# A nanobody against a Rothia tetratricopeptide repeat protein

The target is a tetratricopeptide repeat protein from Rothia, possibly a single domain of it: MTEPNKPLEQMTAQERLDLGISYLGESRFDKAIGALSSIRREEADPETYAQAQLNLGAAYYAQSELDQSIEALSSIRREEADPETYADAQFNLGAAYAKSGKREQS

The starting nanobody, numbered sequentially along the chain like the target: EVQLVESGGGLVRAGGSLRLSCAASLRTSSDTTIIVGWFRQDPGKEREFVAAIIWSSGSTSYPDSVKGRFTISKDNARNAVYLQMNNLKPEDTAVYYCAVKVFDSRRGPWKLYWGQGTQVTVSS

Co-folded model of the target and the binder:
């Protein structure tokens, strides 16, 4: 079980990303959201922020918070993300739309 | 670990149809979330999302550019996904890639796997 040894505010953006990903792997979605949402665009390398939003979207998706999942995933800018990260974000965004639009004859 | 094999590409006239297939070797537990999709790419451009299907529910999603013309479907018994492409247009010309995203809640972050691609060419 992931247990951080210092508070989030003492962590770098990369440390918060790693922590959030660890929480996701343990299905601790509330904690993942807390760590990932604490990463601000202006305080992180662009790719680190993109991965934070990608994983934040995944956490929201897992909780069926589809509007928030779509918002996080849509915030990823093509120029900020590695091509693989951007493609991954588009894939997750499509999945979030599929789940939210189920009644539309998906 | 995951292997994806696309087939069904080819040359077709505008207004025609093609059906792409993606055979997947998936060795995942029932706790695994699986999302399968199709992307397409022209040389020198980035990959464009085309369709996704959530394996467990069968729910699908499409961008406006293909909505109403393309249909993604699955075959559980064959571990296969299909893309039926109708009313094809020259702008649909691209290499089409099958993609699978696997999430195991006990194993860490989601992994994205790509196939090798199959060429679709739509002539005027």
């Amino acid at each position: 079980m992931t247990e951080p040894n210092k508070p989030l505010e003492q962590m770098t953006a990369q440390e918060r990303l790693d922590l959030g990903i660890s929480y996701l792997g343990e299905s601790r979605f509330d904690k993942a959201i807390g760590a990932l949402s604490s990463i601000r665009r202006e305080e992180a390398d662009p790719e680190t922020y993109a991965q934070a939003q990608l994983n934040l979207g995944a956490a929201y998706y897992a909780q069926s918070e589809l509007d928030q999942s779509i918002e996080a995933l849509s915030s990823i800018r093509r120029e900020e993300a590695d091509p693989e990260t951007y493609a991954d974000a588009q894939f997750n965004l499509g999945a979030a739309y599929a789940k939210s639009g189920k009644r539309e004859q998906s | 670990e995951v292997q994806l094999v696309e087939s069904g590409g080819g040359l077709v006239r505008a207004g025609g149809s093609l059906r792409l297939s993606c055979a997947a070797s998936l060795r995942t537990s029932s706790d695994t979330t699986i999302i399968v999709g199709w992307f397409r790419q022209d040389p020198g451009k980035e990959r464009e999302f085309v369709a996704a299907i959530i394996w467990s529910s069968g729910s699908t999603s499409y961008p406006d550019s293909v909505k109403g013309r393309f249909t993604i479907s699955k075959d559980n018994a064959r571990n296969a996904v299909y893309l039926q492409m109708n009313n094809l247009k020259p702008e649909d010309t691209a290499v089409y890639y099958c993609a699978v995203k696997v999430f195991d809640s006990r194993r860490g972050p989601w992994k994205l796997y790509w196939g090798q691609g199959t060429q679709v060419t739509v002539s005027s």

All structures and changes in binding described here are computed predictions, and none has been checked by experiment.

## The CDR loops against the target's helices

The first mutant is T33E+G108A+W110Y, and predicted affinity increases greatly. In CDR1, Thr33 has no lasting contact, whereas Glu33 hydrogen-bonds to the target's Tyr61, rests against it and forms a salt bridge with its Lys99. In CDR3, the added methyl of Ala108 firms up a faint contact with the target's Gly25. Position 110, also in CDR3, trades the target's Tyr61 for its Ala58. Better charge pairing and a closer fit may both help, though their shares cannot be separated. This mutant becomes the running best.

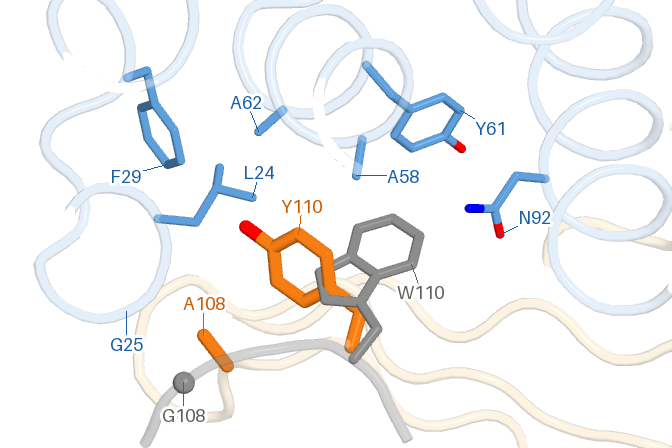
W110Y and G108A near the target's Gly25, Ala58 and Tyr61, with old side chains in gray, new ones in orange and target residues in blue. Here and below, any dashes link polar atoms that lie close in one sampled model; the text goes by what most predictions agree on, which may be fewer bonds.

I54V+S61Y+F103H is predicted to be strongly deleterious. In CDR2, the shorter Val54 only grazes the target's Ala98 and Lys99, which isoleucine contacts well. The tyrosine replacing Ser61, in the same loop, hydrogen-bonds to the target's Glu104 but gives up serine's bond to the Gly94 backbone. In CDR3, the more polar His103 loses phenylalanine's contact with the target's Tyr61. The new bond apparently cannot repay these losses, and the running best stands.

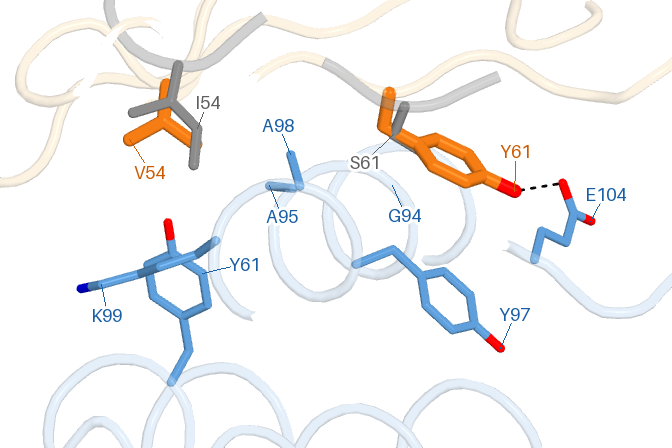
S61Y and I54V beside the target's Gly94, Ala98, Lys99 and Glu104.

With R107T+P109L, both in CDR3, predicted affinity increases. Neither old residue holds the target steadily in the running best, but Thr107 lies against the target's Gly25 and Leu109 against its Leu24. Glycine leaves a helix surface open to a compact neighbor, and two leucines make a natural hydrophobic pair. The binder's Arg106 also gains a backbone hydrogen bond to the target's Ser27, while Ala108 reaches the target's Phe29. Both substitutions are carried forward.

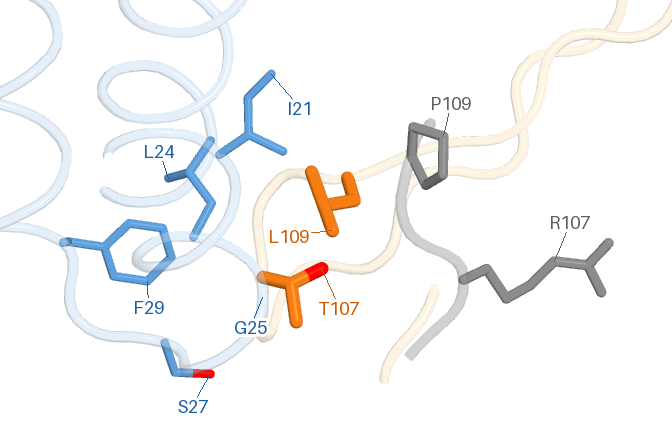
R107T and P109L near the target's Leu24 and Gly25, with the old binder laid onto the new pose.

Predicted affinity decreases sharply for I54N+S59N+L112Y. In CDR2, Asn54 loses the target's Ala98 and Lys99, and Asn59 hardly reaches Ala98. In CDR3, Tyr112 keeps leucine's contacts with the target's Asp88 and Phe91 and adds a hydrogen bond to Asn92, but the binder's Tyr110 loses its bond to Asp88. Polar amides probably suit the methyl of Ala98 poorly. The mutant is set aside.

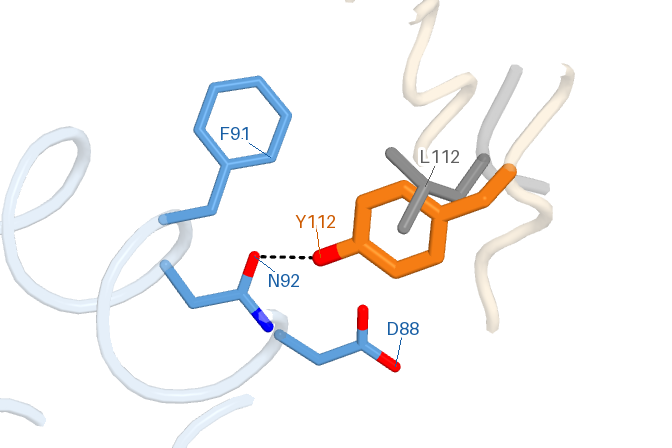
L112Y beside the target's Asp88, Phe91 and Asn92.

## The surface around the target's Tyr61 and Phe91

E33D+I35W+F103Y is predicted to be highly deleterious, and no reliable complex is modelled, so only the old contacts offer clues. Aspartate keeps the charge of Glu33 but may be too short to reach the target's Tyr61 and Lys99. Tryptophan adds bulk where CDR1's Ile35 fits against the target's Phe91 and Ala95, and Tyr103 brings a hydroxyl near the target's Tyr61 and Ala62. None is kept.

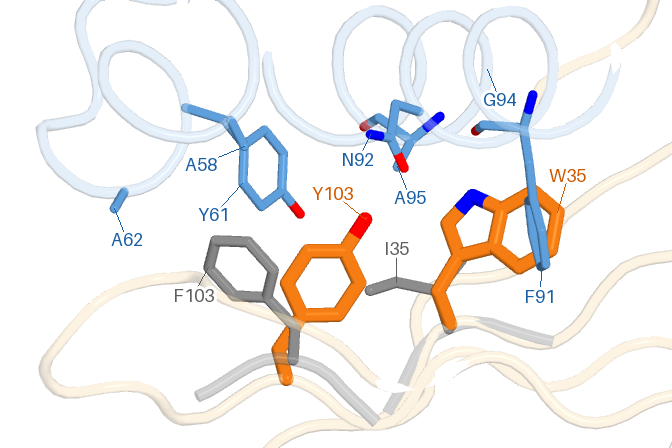
F103Y and I35W laid onto the earlier pose, near the target's Tyr61, Ala62, Phe91 and Ala95.

For E33T+T107S+A108G, the decrease in predicted affinity is large. Restoring Thr33 removes the links to the target's Tyr61 and Lys99. Ser107 and Gly108 each lack a methyl group, and they lose the target's Gly25 and its Phe29 and Ala58, respectively. Even very small groups seem to matter here, although the lost salt bridge could account for much of the decline. The running best is unchanged.

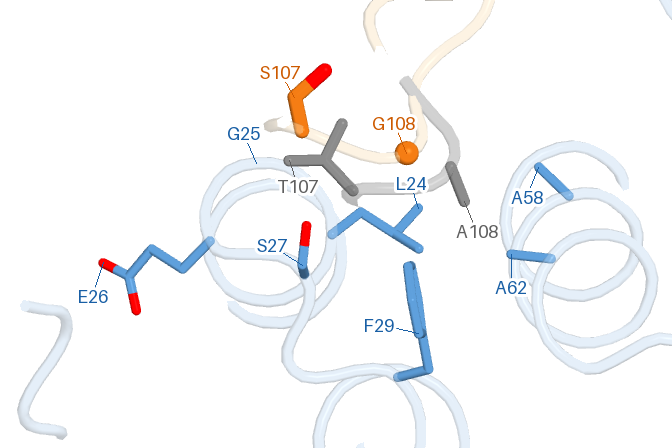
A108G and T107S beside the target's Gly25, Phe29 and Ala58.

G37E+A99M+Y110F is predicted to be strongly deleterious and yields no trustworthy binding pose. The binder's Gly37 (CDR1) and Ala99 (CDR3) both lie by the target's Phe91, where longer side chains may find no room and a charge would be costly to bury. Phe110 lacks the hydroxyl with which tyrosine, in the running best, can bond to the target's Asp88 and Asn92. All three are dropped.

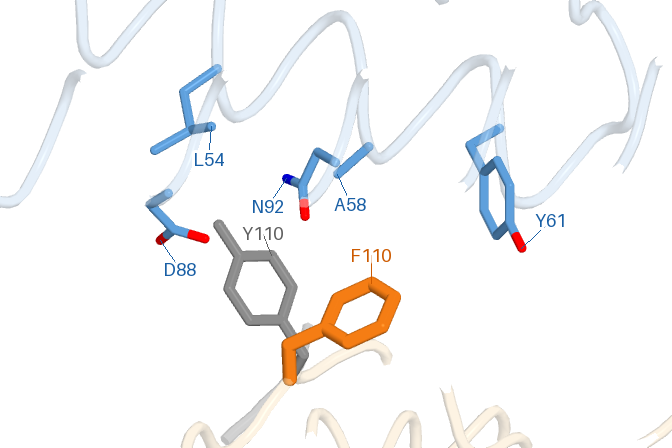
Y110F laid onto the earlier pose, near the target's Asp88 and Asn92.

Predicted affinity also decreases greatly with E33Q+S61T+A99F, whose placement on the target is uncertain. Gln33 has glutamate's length but cannot form a salt bridge with the target's Lys99. Thr61 adds a branch where serine approaches the target's Gly94 backbone, and Phe99 puts a ring where alanine already touches the target's Phe91. Lost charge and crowding are both plausible causes, and the mutant is discarded.

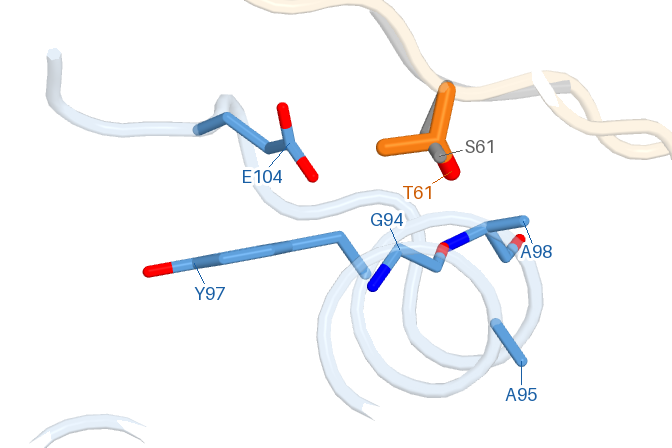
S61T laid onto the earlier pose, beside the target's Gly94, Tyr97 and Ala98.

The mutant S56D+K101M+S105L is predicted to be beneficial. In CDR3, Met101 gives up lysine's salt bridge to the target's Asp88 and hydrogen bond to Asn92, yet stays against Phe91 and Asn92. An uncharged chain may be easier to bury beside that aromatic ring. Position 56 in CDR2 still has no stable contact, and position 105 in CDR3 still only brushes the target's Phe29 and Ala62. The binder's Phe103 additionally reaches the target's Ala58. The contacts do not fully explain the gain, but all three substitutions join the running best.

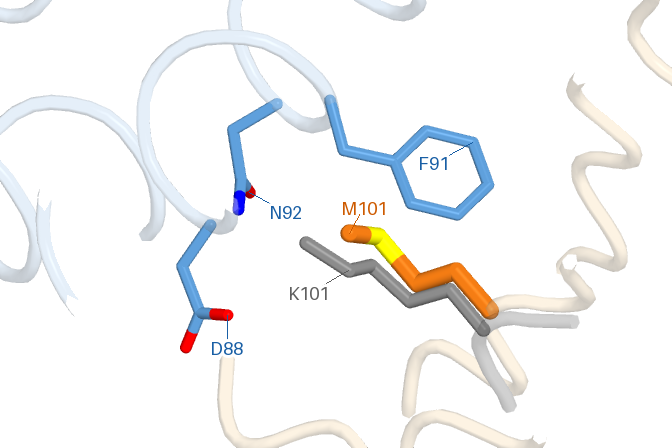
K101M beside the target's Asp88, Phe91 and Asn92.

## CDR3 near the target's Phe29, and the contacts at its Lys99

G37R+I54F+A108V brings a large decrease in predicted affinity, with no dependable model of the complex. Each substitution enlarges a binder residue already near the target: Gly37 by Phe91, Ile54 by Ala98 and Lys99, and Ala108 by Phe29 and Ala58. Overfilling is a reasonable guess, and the running best stays.

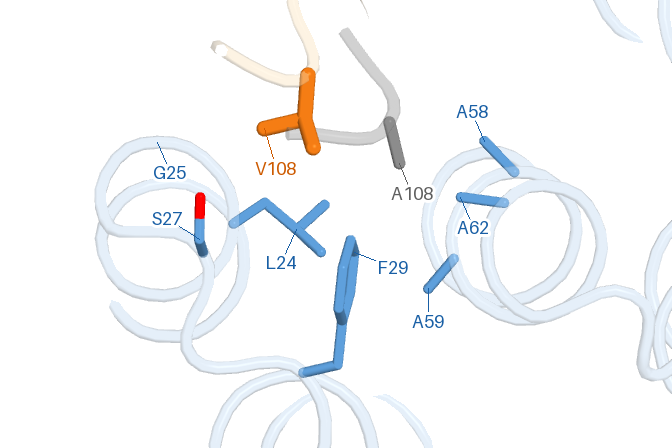
A108V laid onto the earlier pose, near the target's Leu24, Phe29 and Ala58.

E33Y+T60F is predicted to be very deleterious, and its pose cannot be assigned with confidence. Tyr33 removes the negative charge facing the target's Lys99, while Phe60 puts a large ring at a CDR2 position that only skims the target's Ala98. The result fits a need for glutamate at 33 without isolating it. Neither substitution is retained.

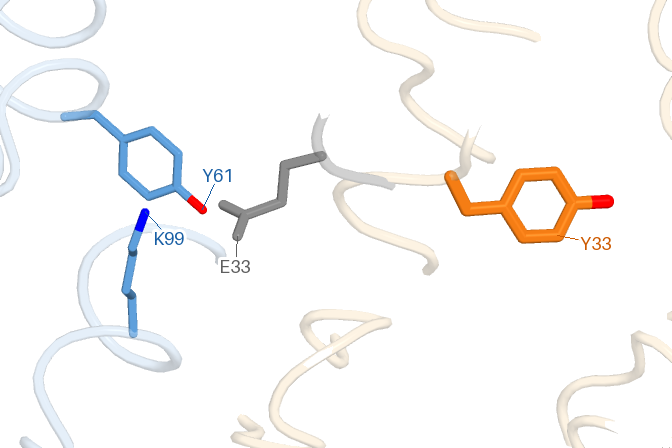
E33Y laid onto the earlier pose, beside the target's Tyr61 and Lys99.

With M101P+A108Y+L112F, all in CDR3, predicted affinity decreases steeply. Tyr108 adds contacts with the target's Leu24 and Ala62 and a hydrogen bond to Ser27. Pro101 loses the target's Asn92, and Phe112 touches Phe91 as leucine does. The binder also shifts, and its Glu33 parts from the target's Tyr61 and Lys99. A bulky ring or a backbone-constraining proline may thus gain local contacts at the expense of distant ones. The mutant is not kept.

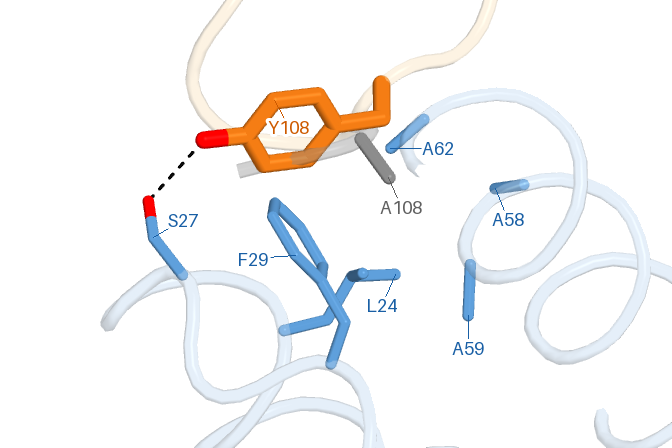
A108Y among the target's Leu24, Ser27, Phe29, Ala58 and Ala62.

E33M+R106S+T107V is predicted to be strongly deleterious, with no credible pose. Met33 cannot pair by charge with the target's Lys99. Val107 keeps threonine's shape near the target's Gly25 but lacks its hydroxyl. Arg106 bonds to the target's Ser27 through backbone, which serine could also supply, so the effect of that swap is unclear. The running best remains.

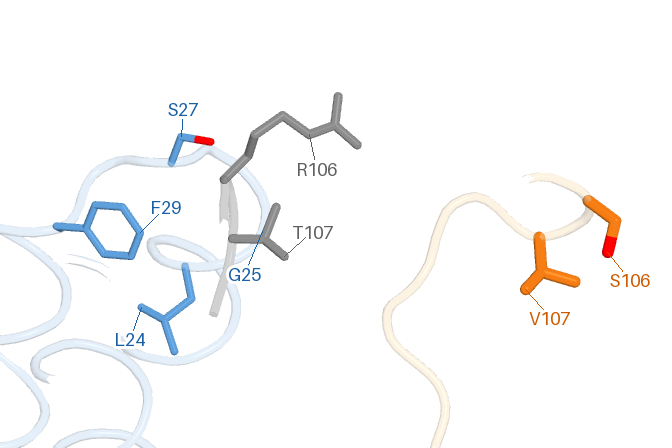
T107V and R106S laid onto the earlier pose, near the target's Gly25 and Ser27.

## CDR2 and CDR3 along the helix from Asp88 to Lys99

A large decrease in predicted affinity follows I54W+Y110I, which also lacks a reliable pose. Tryptophan may be too broad for the place Ile54 occupies by the target's Ala98 and Lys99, and Ile110 cannot replace tyrosine's hydrogen bond to the target's Asp88. Both are left behind.

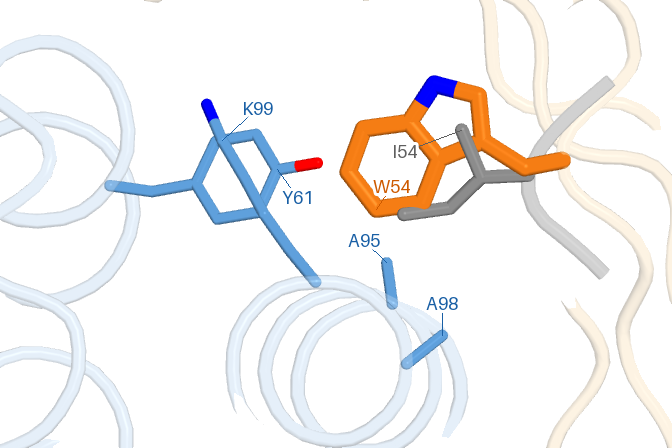
I54W near the target's Ala95, Ala98 and Lys99.

S61N+A108V is predicted to be highly deleterious. Asn61 stays against the target's Gly94, Tyr97 and Ala98 but loses the backbone hydrogen bond. Val108 adds the target's Leu24 and Ala62 to its neighbors, while the framework's Phe39 loses the target's Ala87. Touching more residues need not mean fitting better, and the small originals probably allow closer seating. They remain in the running best.

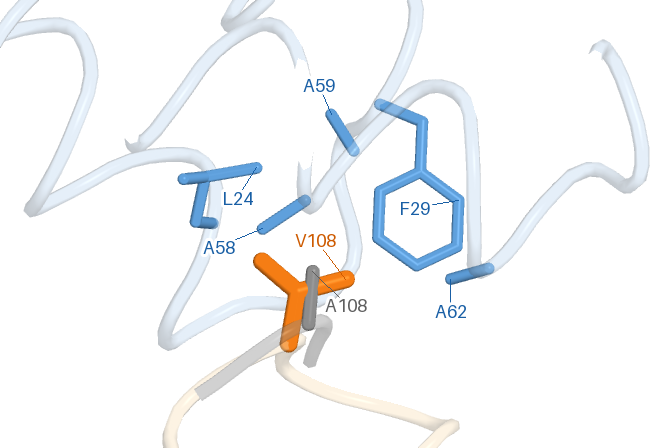
A108V among the target's Leu24, Phe29, Ala58 and Ala62.

For I54W+S61N+L109T, predicted affinity again decreases greatly. Despite its size, Trp54 makes only glancing contact with the target's Tyr61 and Lys99. Asn61 bonds to the backbone of the target's Lys102 instead of Gly94, and the smaller, polar Thr109 loses the target's Leu24. Both CDR2 and CDR3 appear to fit less well, and the mutant is dropped.

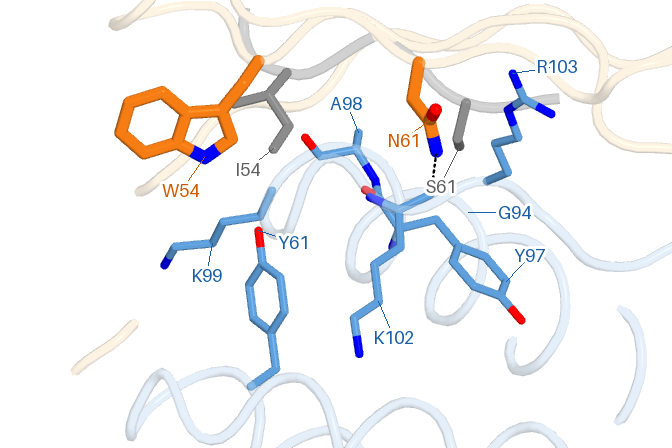
S61N and I54W near the target's Gly94, Ala98, Lys99 and Lys102.

G37L+Y110R is predicted to be deleterious. Leu37 now contacts the target's Phe91, and Arg110 turns the hydrogen bond with Asp88 into a salt bridge. However, the binder's Ile35 loses the target's Phe91 and its Phe39 loses Ala87. The new side chains may displace existing packing more than they add to it, so neither is carried forward.

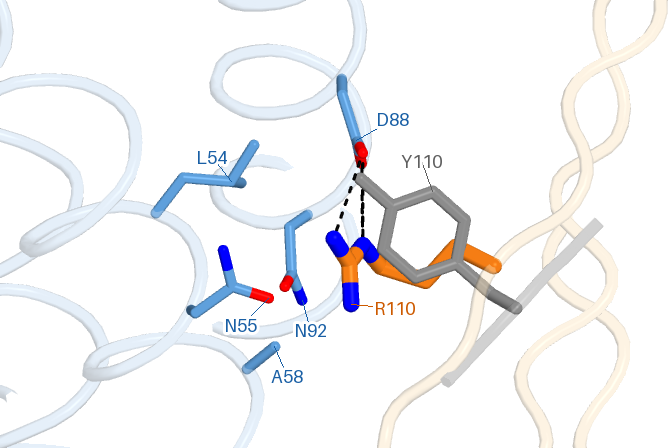
Y110R beside the target's Ala58 and Asp88.

Predicted affinity decreases with A52Q+M101Y. In CDR2, Ala52 hardly touches the target's Gly94, whereas Gln52 lies against it and hydrogen-bonds to the Phe91 backbone. Tyr101 adds contact with the target's Asp88. Meanwhile, the framework's Phe49 loses the target's Gln90 and Gly94, and its Glu46 loses Pro83, suggesting that the added bulk lifts the framework away. The running best is retained.

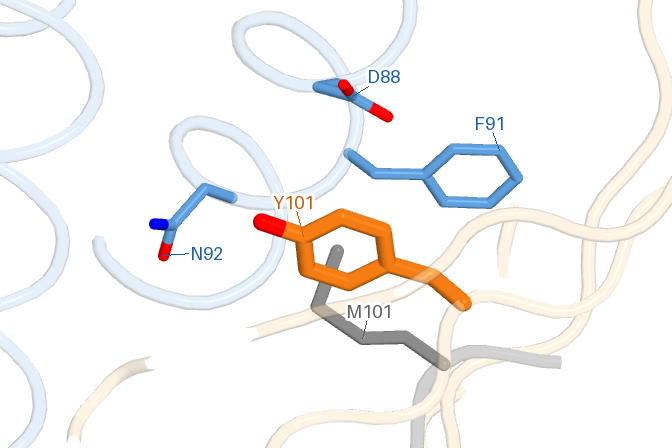
M101Y beside the target's Asp88, Phe91 and Asn92.

## The whole interface

The best design overall carries T33E+S56D+K101M+S105L+R107T+G108A+P109L+W110Y. Its predicted affinity is far higher than that of the starting nanobody, and its interface is modelled with confidence.

Its sequence is: EVQLVESGGGLVRAGGSLRLSCAASLRTSSDTEIIVGWFRQDPGKEREFVAAIIWDSGSTSYPDSVKGRFTISKDNARNAVYLQMNNLKPEDTAVYYCAVMVFDLRTALYKLYWGQGTQVTVSS

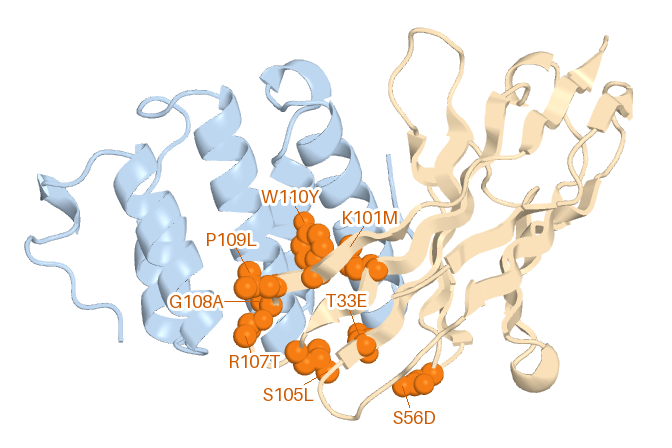
The final complex, with the target in pale blue, the binder in pale orange and side chains that differ from the start as orange spheres.

Since every mutant combines substitutions, preferences at single positions are inferences. The predictions favor a nonpolar surround for the target's Phe91, supplied by the binder's Ile35, Phe39, Ala99, Met101 and Leu112, with Gly37 leaving room. Further along that helix, they favor a medium-sized hydrophobic Ile54 and a small Ser59 at the target's Ala98. In CDR3, they favor Phe103 against the target's Tyr61, compact Thr107 and Ala108 by its Gly25 and Phe29, and Leu109 against its Leu24.

The favored polar contacts are specific: binder Glu33 to the target's Tyr61 and Lys99, binder Ser61 to the Gly94 backbone, and binder Tyr110 to Asp88. In the framework, Glu46 pairs with the target's Arg78, and Phe49 covers its Gln90 and Gly94.

The predictions argue against shortening or neutralizing the binder's Glu33, replacing Ile54 or Tyr110, and enlarging positions 37, 61, 99 or 108. They favor a close fit across the whole surface over an extra hydrogen bond or salt bridge that comes at the cost of existing packing.